Reading a nanobody interface, mutation by mutation

The target is a TonB family C-terminal domain-containing protein from Hymenobacter arizonensis, possibly just one domain of it. The modelled site consists largely of loops, including the N-terminal stretch, bordered by a helix and parts of strands. The binder is a 122-residue nanobody.

Target sequence: MPQRSDGGGKGVDTKKVYDIVELMPALPNGNGGQAISTAIQQALVLPNGEKAEGRAQVEFVVDRKGRVRDVKVLQAPSPGVGKALLAAVAKLPHFTPGMQNGETTNVRIRPFVLLAPPR

Starting binder: QVQLQESGGGLVQPGGSLTLSCAASGYTFNIDIMGWFRQAPGKENEGVAAISVNTGSTTYADSVKGRFTISRDNAKDTVYLRMNSLKPEDTAIYYCASIVYDDASMTSKLYWGQGTQVTVSS

The two are predicted to dock like this:
């Protein structure tokens, strides 16, 4: 088990954006990374009612107050689906922020989002 | 209820390679993420690499990108960290970690292995 070197916030850099922390950001009433992906999928409104297939991926930072910032689309089948993904992320509630060494952290996450069930 | 057992640490020259493995046992059904942290003397614990069990998505710390690769075998209870181009600053105790979500409480729990020493020195 790793040792804590001190208390009082010296265990994290509050301006750094971490990729991996001991407790990753989570949605309220959510089940980890799956809950995040499901919430984005459920908020997604596809252009013209069309069905898209496969997986998309978004990236964003969850800050120390649980707010989303710096949203990017990493993979999407079209620009229209990408725009819909950005809008879906904007609808998410505030997260429980990530934690490292007893302190809140800024954390970058990259959830995948299913656009349709695999055939 | 999850036990983690690391192996593969040791002494290696700068520029060398090592592969760490971590076998999970016990109630592994609800493991969400497996990954590696490291702690050098006098430094804070640092996340190194992680893999999502459900999606296969991988994440790396900036300091190891392009040099380290995390993977999971088909049994899904063992993860590996392939470390190439090792540097003296990679010297640390490497801990396997497992994040398990409990749907009923909607909380996560972090389990640690005992750690394995990696020393990069000529």
């Amino acid at each position: 088990m790793p040792q804590r070197s001190d208390g009082g916030g010296k265990g994290v850099d509050t301006k750094k954006v971490y990729d991996i922390v001991e407790l990753m950001p989570a949605l309220p009433n959510g089940n980890g990374g799956q809950a995040i992906s499901t919430a984005i999928q459920q908020a997604l409104v596809l252009p013209n009612g069309e069905k898209a297939e496969g997986r998309a991926q978004v990236e964003f930072v969850v800050d120390r107050k649980g707010r989303v910032r710096d949203v990017k689309v990493l993979q999407a089948p079209s620009p229209g689906v990408g725009k819909a993904l950005l809008a879906a992320v904007a609808k998410l509630p505030h997260f429980t922020p990530g934690m490292q060494n007893g302190e809140t952290t800024n954390v970058r996450i990259r959830p995948f989002v299913l656009l349709a069930p695999p055939r | 209820q999850v036990q983690l057992q690391e192996s593969g640490g040791g002494l290696v020259q700068p520029g060398g390679s090592l592969t760490l493995s971590c076998a999970a046992s016990g109630y592994t059904f609800n493991i969400d993420i497996m990954g590696w942290f490291r702690q050098a003397p006098g430094k804070e614990n640092e996340g190194v690499a992680a893999i999502s069990v459900n999606t296969g998505s991988t994440t790396y710390a900036d300091s190891v990108k392009g040099r380290f690769t995390i993977s999971r075998d088909n049994a899904k209870d063992t993860v590996y960290l392939r470390m190439n181009s090792l540097k003296p600053e990679d010297t640390a105790i490497y801990y396997c970690a497992s994040i398990v979500y409990d749907d009923a409480s909607m909380t996560s729990k972090l389990y640690w292995g005992q750690g394995t020493q990696v020393t990069v020195s000529s």

Every structure and verdict here is computed, and no affinity has been measured. Numbering runs sequentially along each chain, without an antibody scheme. All mutations are in the binder, and target residues are marked as such. Each trial is compared with the reference, the best design so far, initially the starting binder.

1. What is the verdict on D32Y, Y101F and S105G: tighter, looser or the same? Prediction: looser. In the reference, CDR1's D32 grazes target G32 and G33, while in CDR3, Y101 rests against target N31 and S105 has no lasting contact. The variant cannot be placed reliably, so contacts cannot explain the loss.

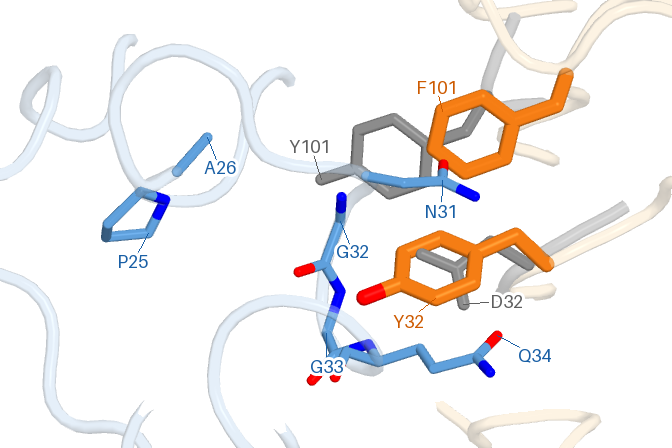
Y101F and D32Y superposed near target N31, G32 and G33, with old side chains gray, new ones orange and target residues blue. These views use one predicted model apiece and draw its polar contacts as dashes; the text goes by what most predictions agree on, which may be fewer bonds.

2. Are N54I, V100W and L110T likely to harm binding? Prediction: no, they are likely beneficial. In CDR2, I54 settles against target Q34, which asparagine only brushed. In CDR3, T110 replaces leucine's packing against target E22 with a hydrogen bond to its backbone, while W100, like valine, finds no steady partner. Better packing and the new bond may both help. This design becomes the reference.

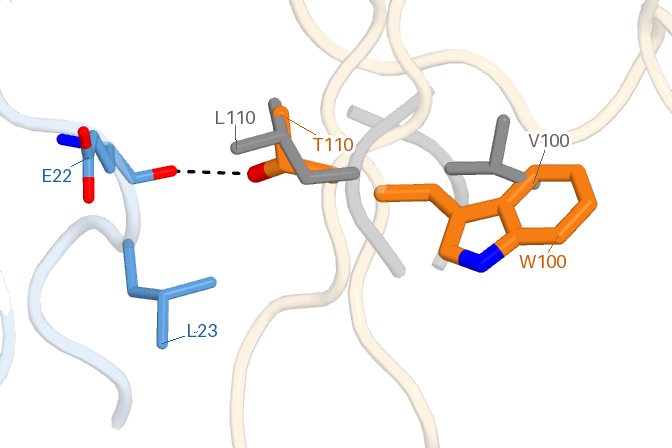
L110T and V100W, with target E22 and L23.

3. True or false: with N30G, Y101F and T110R, the binder binds less well than the reference? Prediction: true. R110 trades the backbone bond for a salt bridge with target E22, but also approaches the positive target R4. F101, lacking a hydroxyl, loses the bond to target P25's backbone and its contacts with target G32 and G33. Position 30 stays out of contact. The salt bridge seems insufficient compensation.

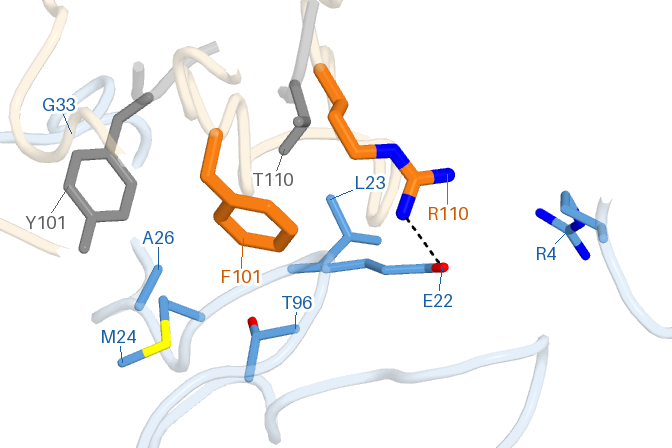
Y101F and T110R, with target R4, E22, A26 and G33.

4. Imagine the reference with I54N, T59Y, Y101S and T107F: how would its affinity compare? Prediction: roughly unchanged. N54 loosens from target Q34, and CDR2's Y59 gives up threonine's packing against target D19 and I20. In CDR3, however, S101 finds a hydrogen bond to target G32's backbone and F107 leans on target T96. Gains and losses may cancel, and the reference stays.

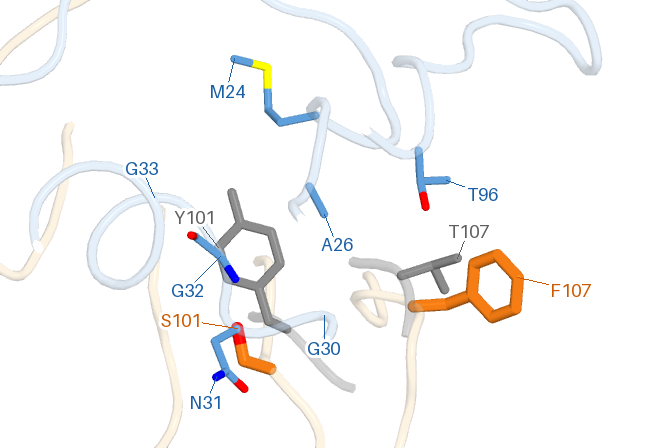
Y101S and T107F, with target N31, G32 and T96.

5. Do D32T, S57L and M106T tend to improve or spoil binding? Prediction: they spoil it badly. In the reference, D32 hydrogen-bonds to target G33's backbone, CDR2's S57 meets target F112, and CDR3's M106 lies against target P28 and N29. No dependable pose emerges to show which loss matters.

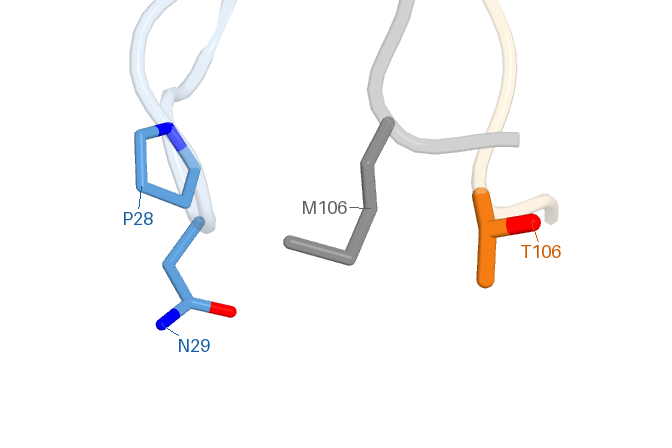
M106T superposed near target P28 and N29.

6. Tighter, looser or the same with D32T, S57Q and T110K? Prediction: much looser, with no trustworthy placement. Two side chains that bond to target backbone, at G33 and E22, are replaced together. D32T also appears in the previous trial, making it a suspect without isolating it.

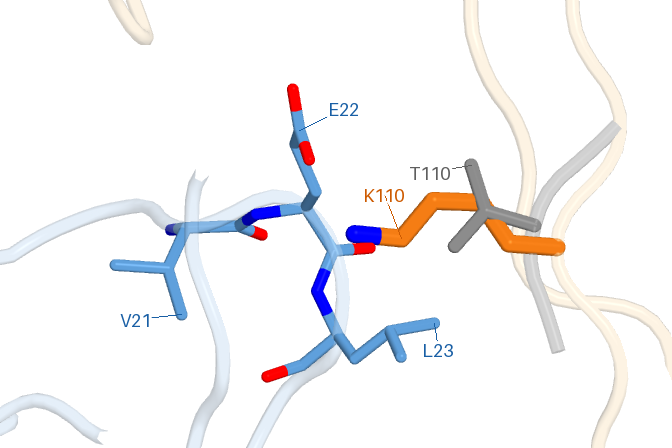
T110K superposed near target V21, E22 and L23.

7. Are S57M, M106L and S108W likely to be harmful? Prediction: yes. CDR3's W108 keeps serine's bond to target M24's backbone, adds one to target P25, and spreads over target L23, A26 and G32. M57 still meets target F112, but L106 loses methionine's hold on target P28, N29 and T96. That loss may outweigh the tryptophan's added contacts.

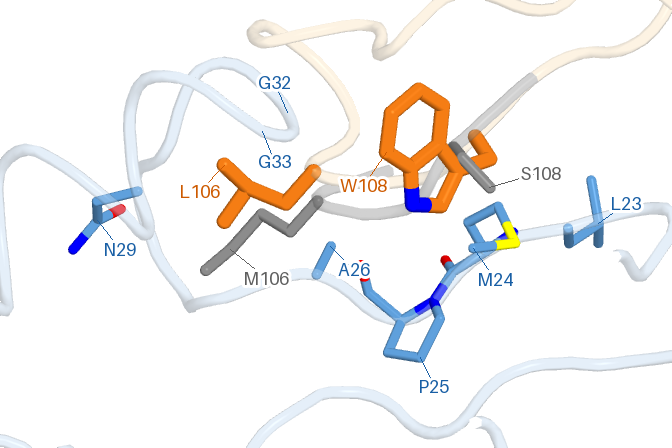
S108W and M106L, with target L23, M24, P25 and N29.

8. True or false: D32H, I33A and T59G leave the binder weaker than the reference? Prediction: true, far weaker. The mutations replace the aspartate bonded to target G33, trim a CDR1 side chain skimming target M24, and remove the one against target D19 and I20. Without a reliable pose, the cause stays open.

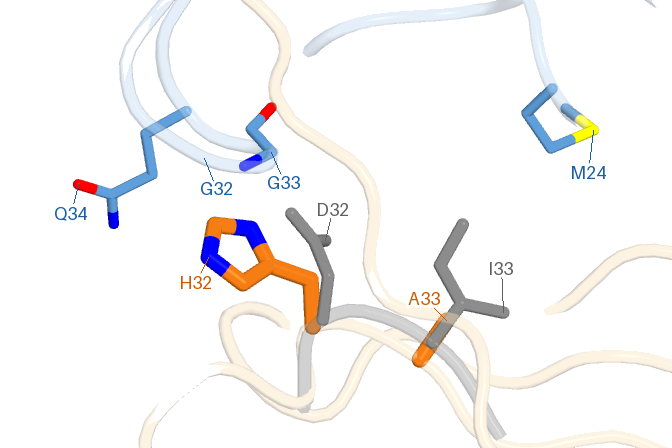
D32H and I33A superposed near target M24 and G33.

9. Imagine a version differing only by I54Y, Y101W, S108H and T110A: how does its affinity compare? Prediction: much lower. The reference uses these positions to touch target Q34 and bond to the backbone of target P25, M24 and E22. Three larger rings might crowd the site, and alanine offers no hydroxyl, but the pose is too uncertain to check.

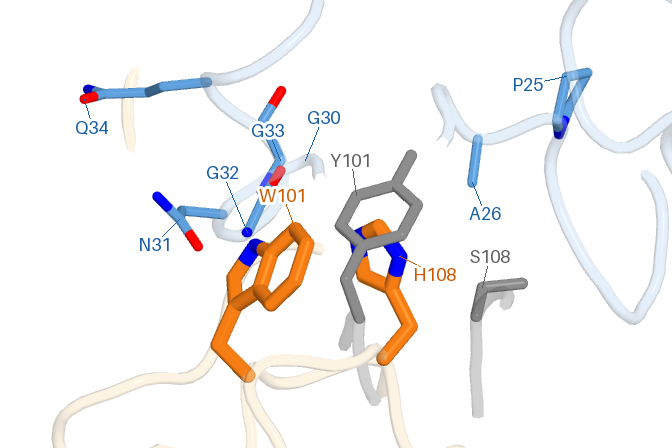
Y101W and S108H superposed near target P25, A26 and G32.

10. Do D32E, T59S, I99V and T107G improve or spoil binding? Prediction: they spoil it. E32 keeps the charge yet loses the bond to target G33, suggesting that length matters. S59 retreats from target D19 and I20, while CDR3's V99 and G107 shed already faint contacts. The pose shifts, and T110 loses its bond to target E22.

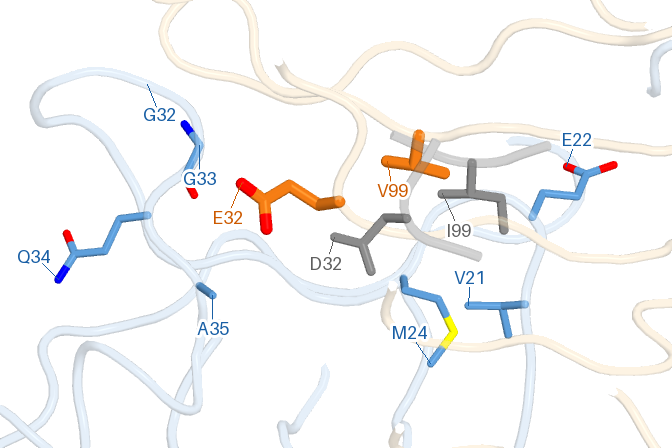
D32E and I99V, with target E22, M24 and G33.

11. What is the verdict on T59I, I99L and S108A? Prediction: much looser, and the binder's position is uncertain. A108 lacks the hydroxyl available for bonding to target M24, I59 puts more bulk where threonine met target D19 and I20, and L99 reshapes a marginal contact. None can be blamed individually.

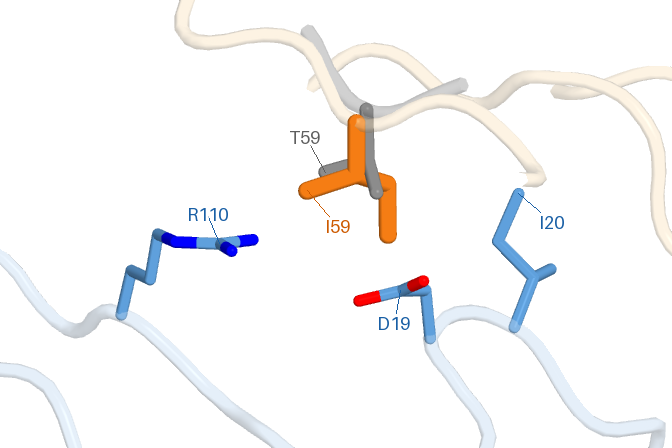
T59I, with target D19, I20 and R110.

12. Are T55I, T59K and D103Q likely to harm binding? Prediction: no, they are likely neutral. K59 keeps contact with target D19 and I20 and hydrogen-bonds to the backbone of target D19 and R108. CDR2's I55 and CDR3's Q103 lose only glancing contacts. The extra bonds bring no clear net gain, so the reference stays.

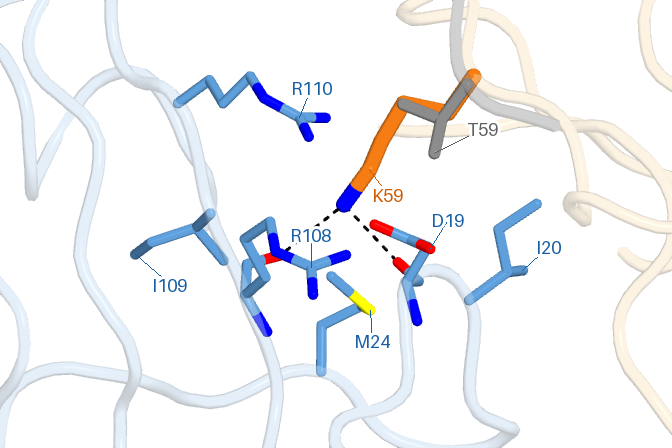
T59K, with target D19, I20 and R108.

13. True or false: I99R, S108F and T110Y weaken binding? Prediction: true, severely. Large side chains replace three residues facing the target's V21 to M24 stretch, two of them bonded to its backbone. Crowding is plausible, though no convincing pose is available to show it.

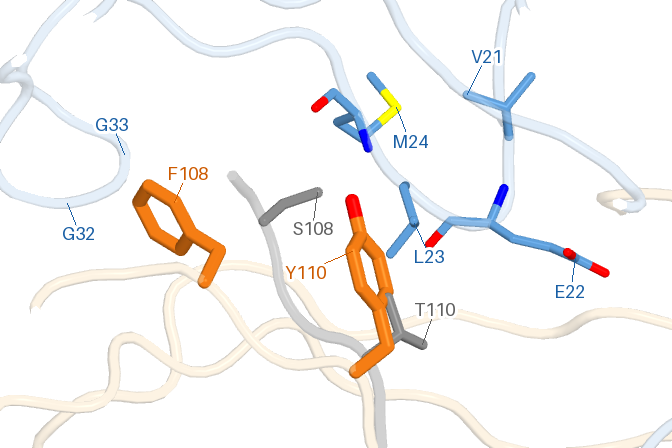
S108F and T110Y superposed near target E22, L23 and M24.

14. Suppose the reference carries D32Y, T107S and T110L: what happens to affinity? Prediction: it falls sharply, and the binder finds no reliable placement. T107 is only a marginal contact, so replacing the partners of target G33 and E22 seems the likelier cause.

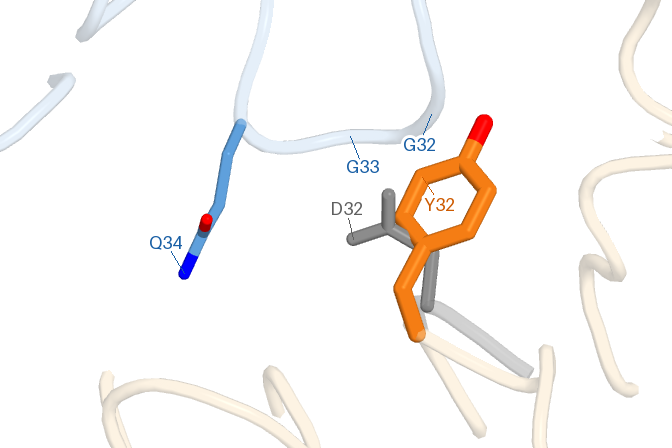
D32Y superposed near target G32, G33 and Q34.

15. Do S52E, T59V, Y101F and S108P tend to improve or spoil binding? Prediction: they improve it greatly. CDR2's E52 reaches target F112, which S52 did not, and V59 retains threonine's contacts. F101 and P108 give up backbone bonds, with F101 withdrawing and P108 resting on target A26. Meanwhile the unchanged W100 now nestles against target M24, G32 and G33. Proline may reshape CDR3 to seat this ring, but no mutation is isolated. This design becomes the reference.

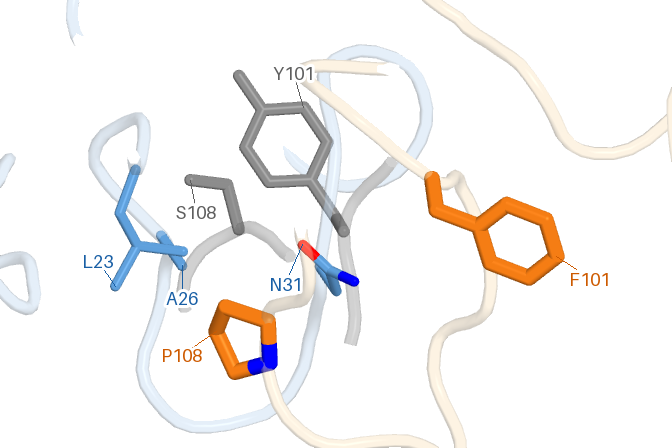
Y101F and S108P superposed near target L23, A26 and N31.

16. Tighter, looser or the same with S57N, I99L, F101Y and A104V? Prediction: looser. N57 gains contact with target F112, L99 with target M24, and Y101 with target N31 and G32, while CDR3's V104 loses a faint touch. W100, however, loses target M24 and G32, suggesting that its neighbours compete for the same surface.

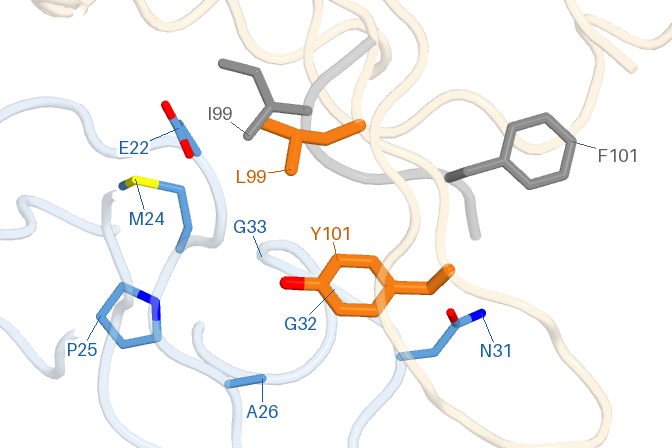
F101Y and I99L superposed near target M24, N31 and G32.

17. Are I54E, D102R and P108S likely to be harmful? Prediction: yes. CDR3's D102 lies against target Q34 and bonds to its backbone; arginine does neither, perhaps because a helix's beginning suits a small hydrogen-bond acceptor. S108 loses proline's contact with target A26, and E54 merely brushes target Q34.

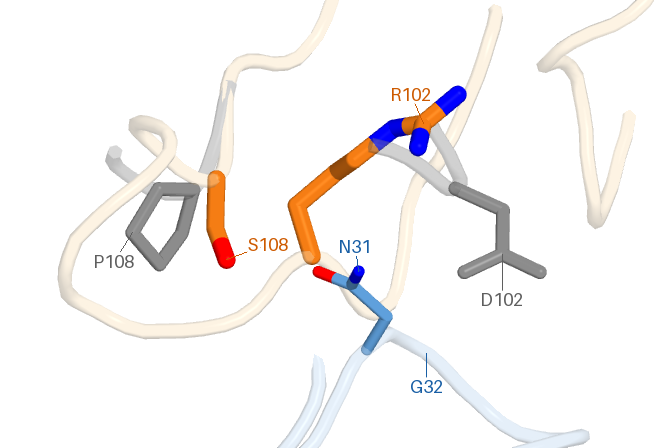
D102R and P108S superposed near target N31 and G32.

18. True or false: with V59T, W100I, P108S and T110P, the binder falls short of the reference? Prediction: true, by a wide margin. Isoleucine is unlikely to span tryptophan's patch of target M24, G32, G33, I36 and I109, and P110 has no donor for target E22's backbone. Positions 59 and 108 also revert, and the uncertain pose prevents assigning blame.

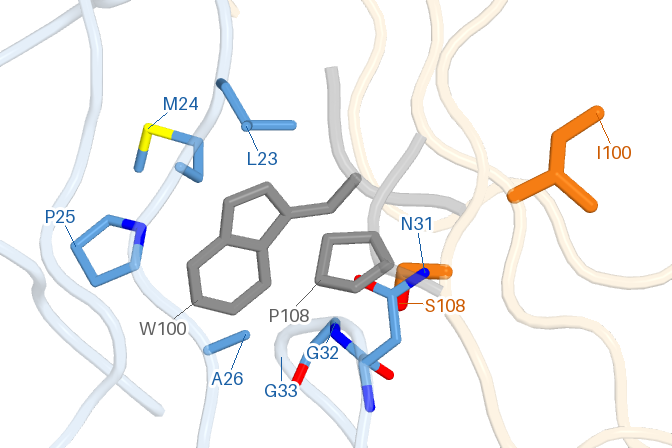
W100I and P108S superposed near target M24, A26, G32 and G33.

The best design overall comes from trial 15 and carries S52E, N54I, T59V, V100W, Y101F, S108P and L110T. It is predicted to bind far better than the start, with moderate confidence in its interface.

Final binder: QVQLQESGGGLVQPGGSLTLSCAASGYTFNIDIMGWFRQAPGKENEGVAAIEVITGSTVYADSVKGRFTISRDNAKDTVYLRMNSLKPEDTAIYYCASIWFDDASMTPKTYWGQGTQVTVSS

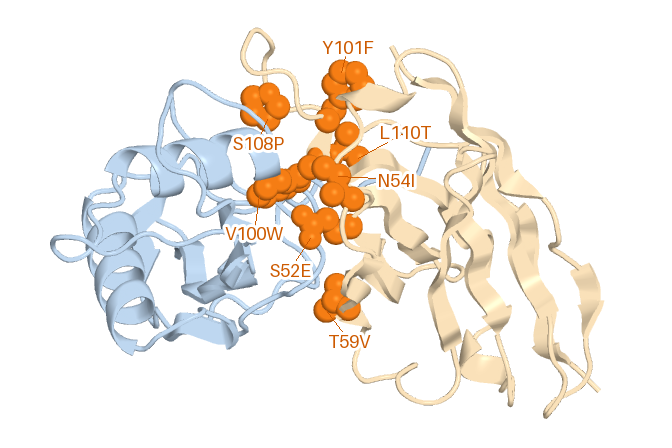
The final complex, with the target pale blue, the binder pale orange and side chains that differ from the start as orange spheres.

What does this target want? The predictions favor a broad aromatic at binder position 100, seated between target M24 and the helix, with F101 and P108 nearby. They favor short polar side chains that bond to target backbone: D32 to target G33, D102 to target Q34, and T110 to target E22. In CDR2, V59 covers target D19 and I20, while E52 and T55 meet target F112. The framework, never varied, supplies F37, Y95 and W112 as aromatic surfaces against the target's N-terminus and I20 to E22 stretch, with polar bonds from Q39, E44 and N45.

The predictions disfavor replacing D32 or T110, putting large rings at 108, and displacing W100. Added contacts alone do not guarantee a gain. Because mutations always come in groups, these preferences remain inferences about combinations.